# Minibinder variants against ribosomal RNA small subunit methyltransferase I

The surface covered by the binder consisted of an exposed, hydrophobic β-strand, a neighboring helix and the loops around them. It belonged to ribosomal RNA small subunit methyltransferase I from unclassified Elusimicrobiota. The 91-residue minibinder met it mainly with its second strand and first helix.

Target sequence: MSGGVLHVVATPIGNLSDISPRALEVIKASDWVACEDTRRTLKLFNHYGITRRLVTLIGPKERAQSAKILRLLEEGQSVALLTDAGTPALSDPGNLLVASAREAGISVLPVPGPSAPAALASVSGLCADGFIFLGFLPRKKSKIRKELESSSSLGIPVIFFESPYRVQETLGIALEVLGPDARCVVGREMTKKFEEYVSGTLAQVAEKLSAKEMLGEFTVLIAPKP

Starting binder: GGSVKVPGRAITVHFSESASWQKMAAIFARLVEILIENGLSLRTILRFIARQRPFSRRMLSPRDHRRMKRVLRRLRVVARRGVARNDAARQ

Modelled complex:
Amino acid sequence: MSGGVLHVVATPIGNLSDISPRALEVIKASDWVACEDTRRTLKLFNHYGITRRLVTLIGPKERAQSAKILRLLEEGQSVALLTDAGTPALSDPGNLLVASAREAGISVLPVPGPSAPAALASVSGLCADGFIFLGFLPRKKSKIRKELESSSSLGIPVIFFESPYRVQETLGIALEVLGPDARCVVGREMTKKFEEYVSGTLAQVAEKLSAKEMLGEFTVLIAPKP
Amino acid sequence: GGSVKVPGRAITVHFSESASWQKMAAIFARLVEILIENGLSLRTILRFIARQRPFSRRMLSPRDHRRMKRVLRRLRVVARRGVARNDAARQ
């Protein structure tokens, strides 16, 4: 008997209307849905009238939870693994599960969809050759500086997530590393009702954000000076 | 397009479909330098370089892939020399 199937399903980053019809079909057809954030998942389910068994997959417990999900797959069951909104699969706890499922010969199939870094890149005009995605930056200032120095040396835009509590500090470090004339685009609350995009030179964006209410999720793009 | 994971960090480089082979090559070369500077093992760096061959085949025309293969071979030499310099400097 062949094993089950694991679908890796991209979910909305803030607007439930962004889920693809195929993602909905896969979720509805799966025996189990694996997710990190059950509250966000249930909101999606309630919006679309979906009822499915949930299993969690969170970073601290990833190894044990991945083993449990792998057993379901080996028994022939199907699982839809939902990625958290705004966090690409590479930063999600699902990497171990996907690697384990592939090693076990389980069919692993993507259902493409929303990605915060891709969305910001697409409206920047700055990513002709691509971009480097850093995920969340380290907590310590010295490590933030080192990361920005090394990544910006690649000569393509860097994209990272930031919290409202840290964004001004991080932009300050970026000013020191990349200079005030680097091009910058910041997306706040992307895809949501009051989404906001601030662009300009790094100095201009840092100034604009210092005058604003600092709420919500930030995605930051900085392109090195030509 | 496609993406390339960087060993040792949750960092991904995304290449657009329009990225030139020259730009990809320059980025790979710089990534190898970063991995050397960060003290990664020769084995890890060589595995990273090796993974770029099938990635490049998918992303590039056959002609540009042949050019990239030459670059990747040179990067193996750069990695060996760079790690050797690091080992000598630690005395």

All structures and binding outcomes here were predicted from computer models, not measured. Each trial made replacements in the binder and was compared with the parent sequence, meaning the best design up to that point.

## Trial 1: H14Y/A19G/R30V

Binder H14 shared a backbone hydrogen bond with target F131, A19 rested against target D129, and R30 lay over target S153 and L154, hydrogen-bonding to the serine. Introduced into this binder, H14Y/A19G/R30V was a predicted setback for binding. The variant could not be placed reliably on the target. Losing the arginine's hydrogen bond or adding a flexible glycine may have hurt, but the effects could not be separated.

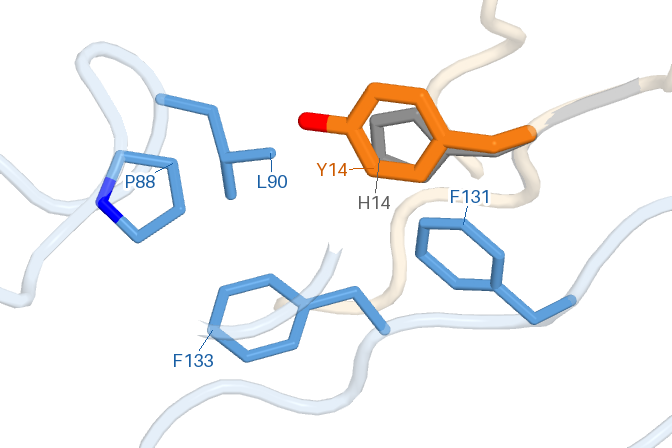
H14Y laid onto the parent's pose near target F131 and F133, with the old side chain gray, the new one orange and target residues blue. These views use one predicted model apiece and draw its polar contacts as dashes; the text counts only contacts that most of the models share.

## Trial 2: I11M

I11, on the binder's strand, nestled against target I132 and L134. The modeled interface after I11M was plausibly less stable, and no dependable binding arrangement emerged. In this sequence background, flexible methionine may have supported the strand less well than β-branched isoleucine.

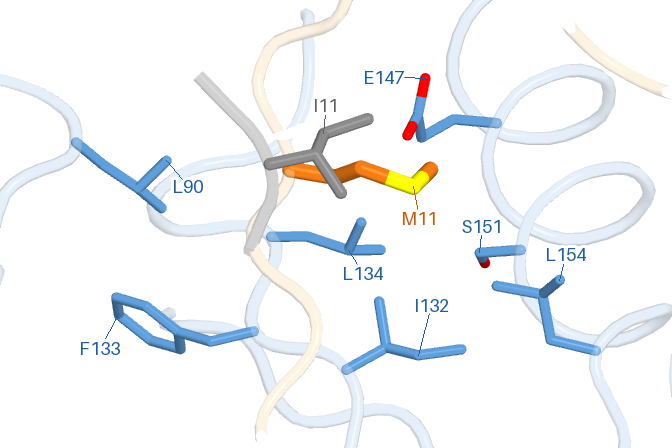
I11M beside target I132, L134 and S151.

## Trial 3: F15N

F15, also on the binder's strand, only grazed target D129 and G130. The F15N variant's predicted affinity for the target decreased, and its position on the target was uncertain. With so little direct contact to lose, the ring may have mattered mostly to the binder's own packing.

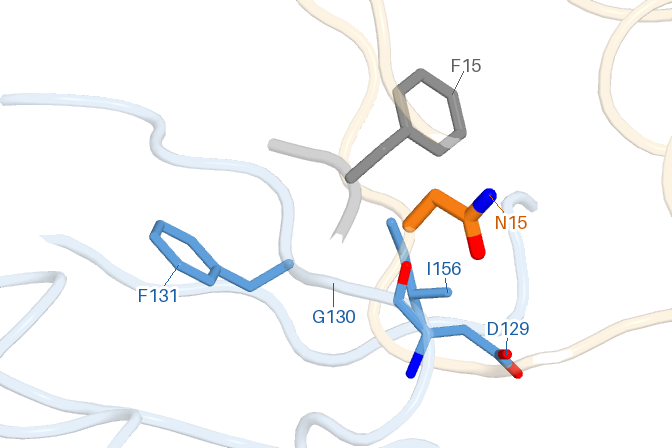
F15N laid onto the parent's pose near target D129 and G130.

## Trial 4: A10K

A10, in the loop before the binder's strand, lightly brushed target F133 and L134. A10K was predicted to destabilize the complex. There was no trustworthy model of the new contacts, although a positive charge may have been a poor match for these hydrophobic neighbors.

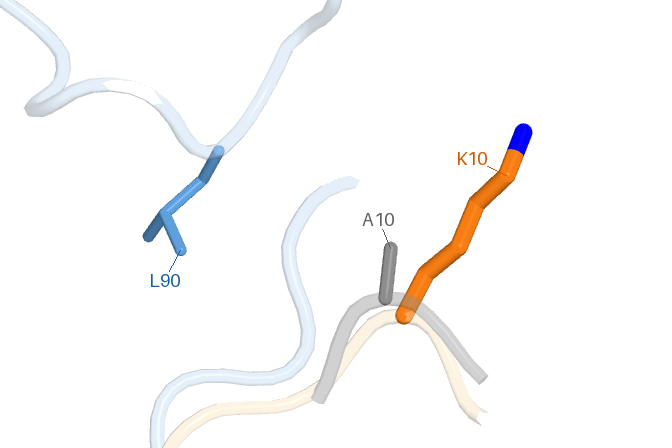
A10K near target L90.

## Trial 5: L31R

L31, on the binder's first helix, leaned against target L154. Taken on its own, L31R appeared to disfavor binding in the prediction. No convincing bound structure resulted, probably because a charged group disrupted a hydrophobic contact between leucines. The starting binder remained the parent sequence.

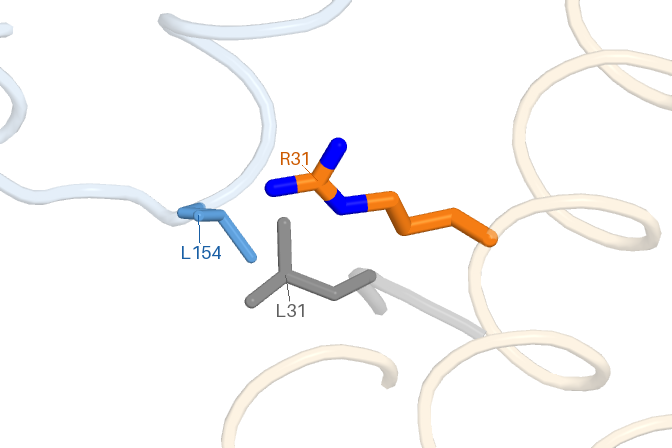
L31R opposite target L154.

## Trial 6: A19V

A19, in the loop after the binder's strand, sat against target D129. After A19V, the binder was expected to hold the target more tightly than the parent sequence did. Valine kept the same partner, perhaps covering it more fully or stiffening the loop. A19V was carried forward.

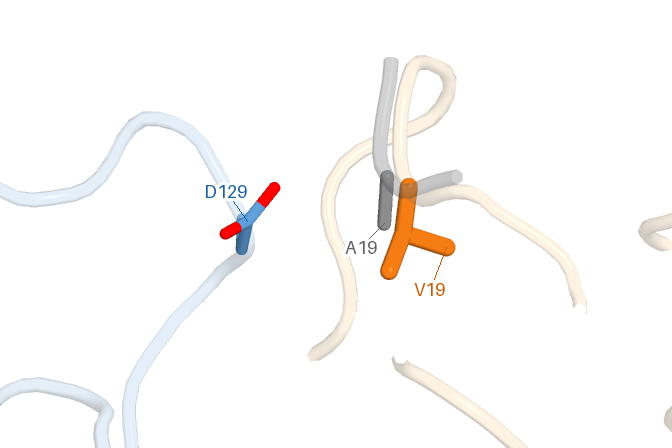
A19V beside target D129.

## Trial 7: A10N

In the new parent sequence, binder A10 made only glancing contact with target L90, F133 and L134. Introduced into this binder, A10N was a large predicted improvement for binding. Asparagine merely skimmed target F133 and L134, so the contacts did not explain the gain. It may have favored a suitable loop shape, as asparagine often does in turns. A10N was kept.

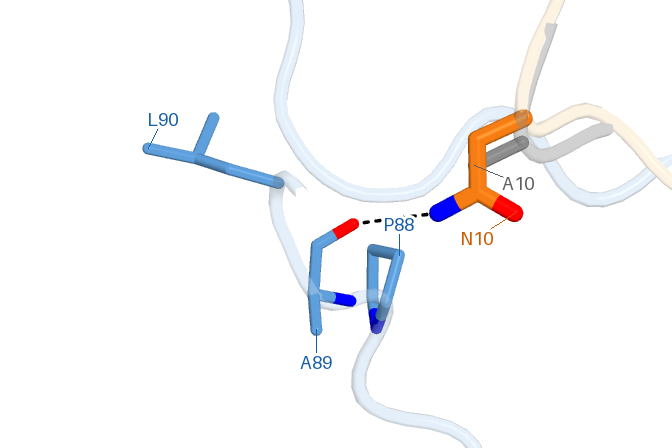
A10N near target P88, A89 and L90.

## Trial 8: S16H

Binder loop residue S16 hydrogen-bonded to the backbone of target A128 and lay against target D129, with which it shared a backbone hydrogen bond. The modeled interface after S16H was plausibly less stable. Histidine touched both residues and kept the D129 bond, but lost the bond to A128, a likely reason for the decline.

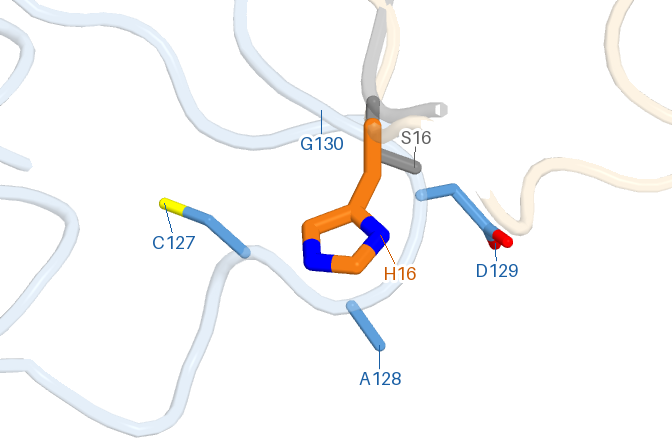
S16H against the target loop from C127 to G130.

## Trial 9: R9N

Binder R9 lay against target E147, its salt-bridge partner in the starting model. The R9N variant's predicted affinity for the target decreased sharply. Asparagine made no lasting contact with the target, presumably because it lacked both the reach and the positive charge that suited the glutamate.

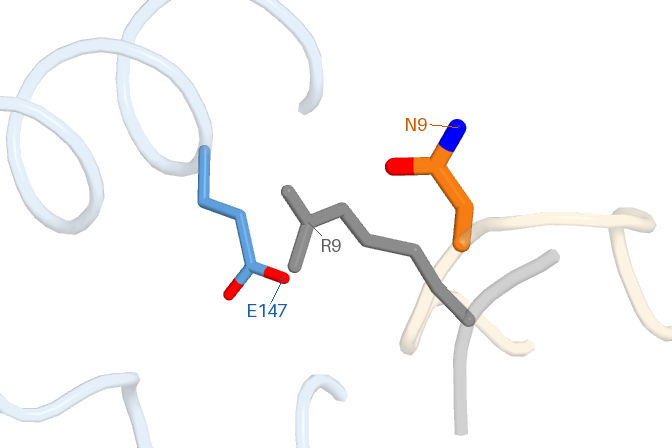
R9N facing target E147.

## Trial 10: I11M/T12V/N38D

Binder I11 contacted target I132 and L134, T12 shared a backbone hydrogen bond with target F133, and N38, on the first helix, just reached target K146. I11M/T12V/N38D was predicted to stabilize the complex greatly, and the variant became the parent sequence.

M11 kept isoleucine's partners and added target S151. V12 retained the backbone bond and gained a hydrophobic contact with target L90, while D38 had no persistent partner. Elsewhere, binder R9 gained a hydrogen bond to target S150, N10 gained one to the backbone of target L134, and I27 met target L154.

These changes suggested a closer fit across the site, though no single replacement could be credited. I11M had fared worse alone in trial 2, so either its effect depended on the surrounding sequence or the other replacements outweighed its cost.

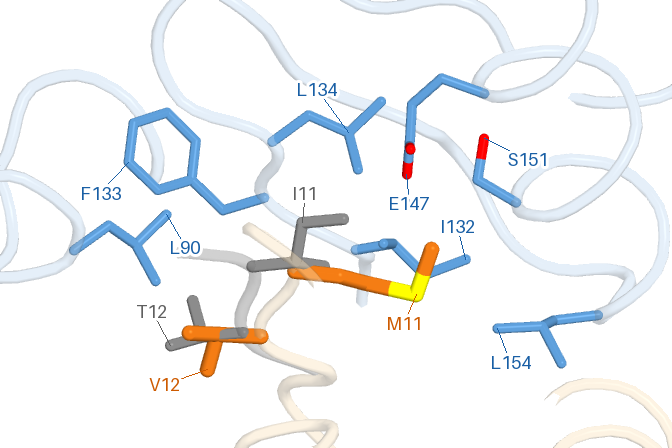
I11M and T12V among target L90, I132, F133, L134 and S151.

## Trial 11: F15R

Binder F15 still had only marginal contact with target D129 and G130. Taken on its own, F15R appeared to disfavor binding strongly in the model. Arginine made the same faint contacts, but binder K23 lost its contact with target D129, and binder I27 drew away from target L154. Together with F15N, this suggested that the hydrophobic ring helped position the binder's helix.

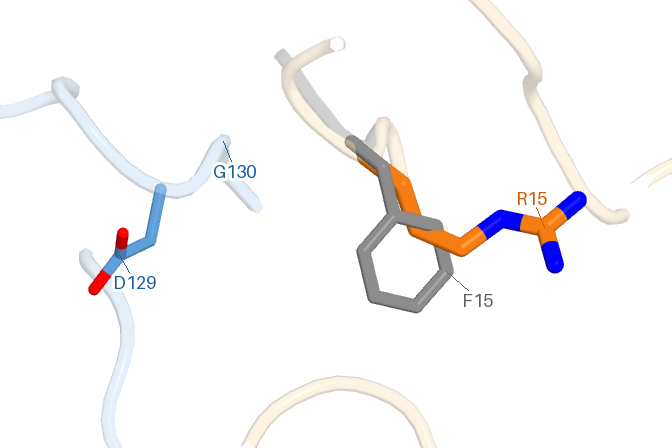
F15R near target D129 and G130.

## Trial 12: V12T/H14F/I45V

Binder V12 touched target L90 and paired with target F133, H14 paired with target F131, and I45, on the second helix, had no regular target contact. After V12T/H14F/I45V, the binder was expected to hold the target about as tightly as the parent sequence did. T12 lost the L90 contact, F14 gained one with F133, and V45 remained unengaged. The backbone hydrogen bonds survived and may have mattered more than these side chains. The parent sequence was retained.

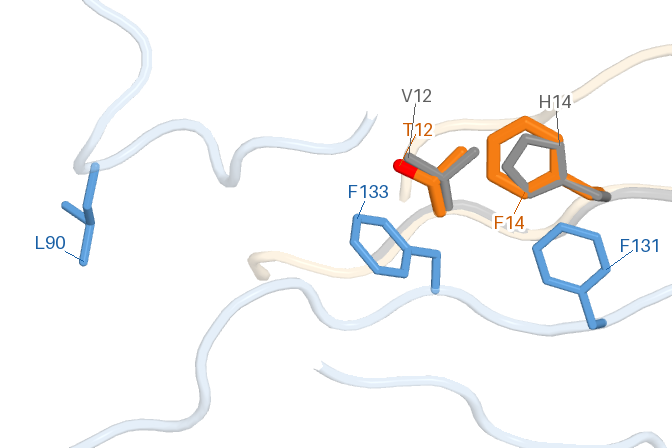
H14F and V12T with target L90, F131 and F133.

## Trial 13: N10Y

Binder N10 now rested on target L90 and hydrogen-bonded to the backbone of target L134. Introduced into this binder, N10Y was a neutral change for predicted binding and was not kept. Tyrosine exchanged those interactions for contact with target G135, where a flat ring against the backbone may have offset the loss.

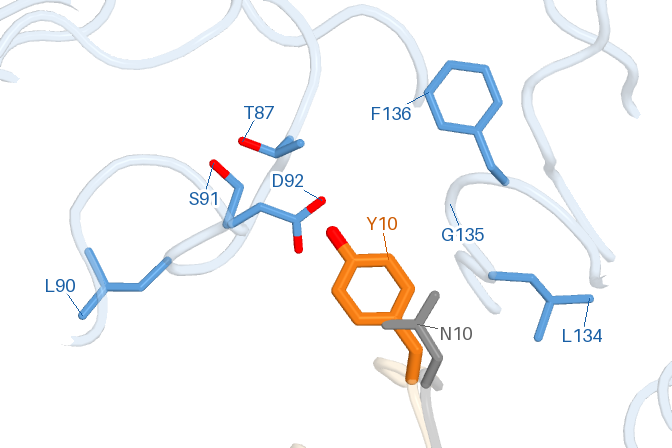
N10Y near target L90, L134 and G135.

## Trial 14: H14I

Binder H14 lay against target F131, and their backbones were hydrogen-bonded. The modeled interface after H14I was plausibly as stable as before. Isoleucine, which suits strands, preserved both interactions, suggesting that histidine's ring was dispensable.

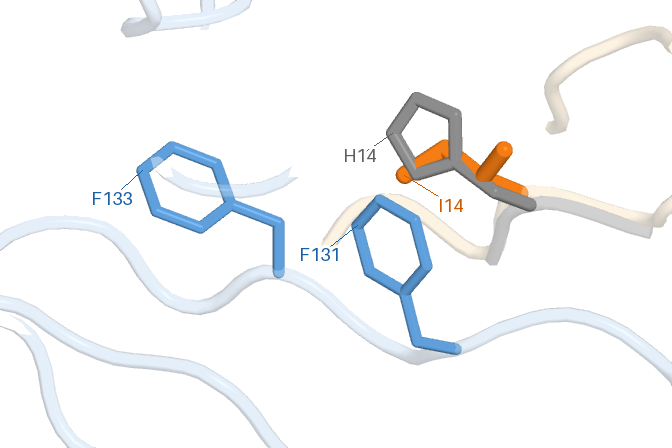
H14I beside target F131 and F133.

## Trial 15: H14M

The parent sequence still had H14 paired with target F131. The H14M variant's computed affinity for the target was maintained. Methionine kept both the contact and the backbone bond, so an unbranched side chain seemed to serve equally well.

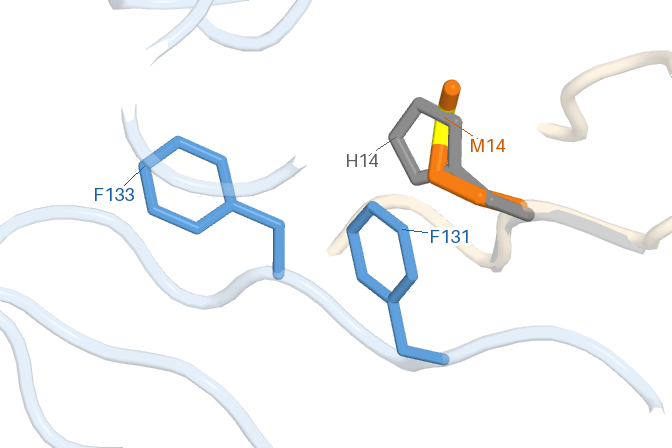
H14M alongside target F131 and F133.

## Trial 16: H14F

Binder H14, the partner of target F131, was next replaced by phenylalanine alone. H14F left the predicted stability of the complex essentially unchanged. The F131 interactions persisted, the ring reached target F133, and binder V12 picked up target A89. The added contacts apparently contributed little, and H14 stayed.

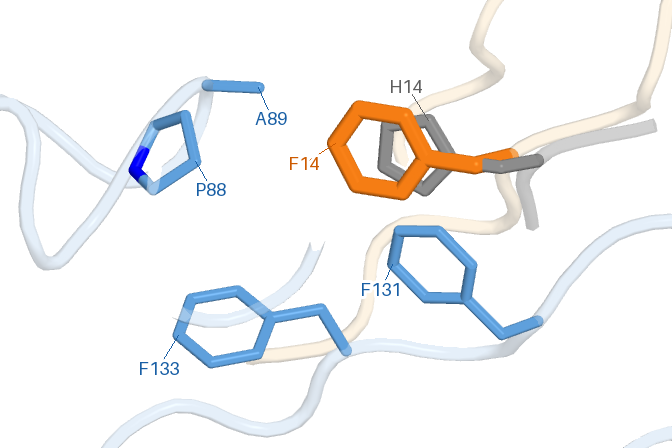
H14F with target A89, F131 and F133.

## Trial 17: S16N

Binder S16 was hydrogen-bonded to the backbones of target A128 and D129. Taken on its own, S16N appeared binding-neutral in the prediction and was not adopted. Asparagine kept serine's interactions and added a hydrogen bond to the backbone of target C127. The contrast with histidine suggested that preserving the A128 bond was what counted.

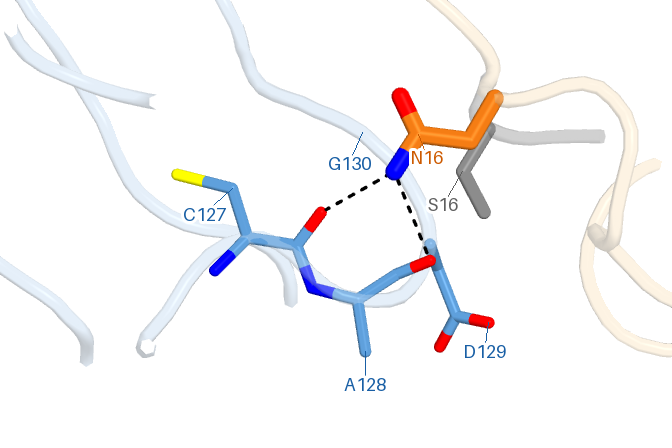
S16N beside target C127, A128 and D129.

## The best design and what the target favors

The best design was the trial 10 variant, A10N/I11M/T12V/A19V/N38D relative to the start. It was predicted to bind far better than the starting binder, and its interface was modeled with confidence.

Final binder: GGSVKVPGRNMVVHFSESVSWQKMAAIFARLVEILIEDGLSLRTILRFIARQRPFSRRMLSPRDHRRMKRVLRRLRVVARRGVARNDAARQ

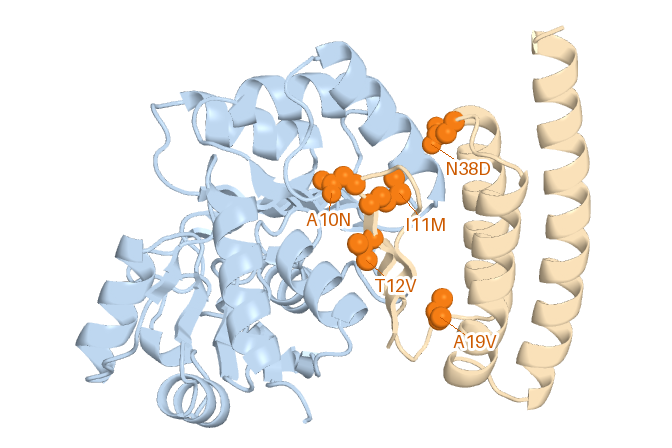
The whole final complex, with the target pale blue, the binder pale orange and side chains that differ from the start as orange spheres.

The predictions favored a binder strand paired through the backbone at positions 12 and 14 with target F133 and F131, and a hydrophobic side chain at 11 against target I132 and L134. Methionine at 11 was favored only in combination with other replacements. Position 14 accepted histidine, isoleucine, methionine or phenylalanine about equally.

In the binder's flanking loops, they favored a long, positive side chain at 9 for target E147, asparagine or tyrosine at 10, a small hydrogen-bonding residue at 16 for target A128, and valine over alanine at 19. On the binder's helix, hydrophobic I27, L31 and I34 covered the patch formed by target S150, L154 and I156, while K23 and R30 supplied hydrogen bonds. Of these helix positions, only 31 was varied alone.

The predictions argued against shortening R9 to asparagine and against lysine at 10, histidine at 16 or arginine at 31. They also favored keeping binder F15 over a polar or charged substitute, even though it scarcely met the target.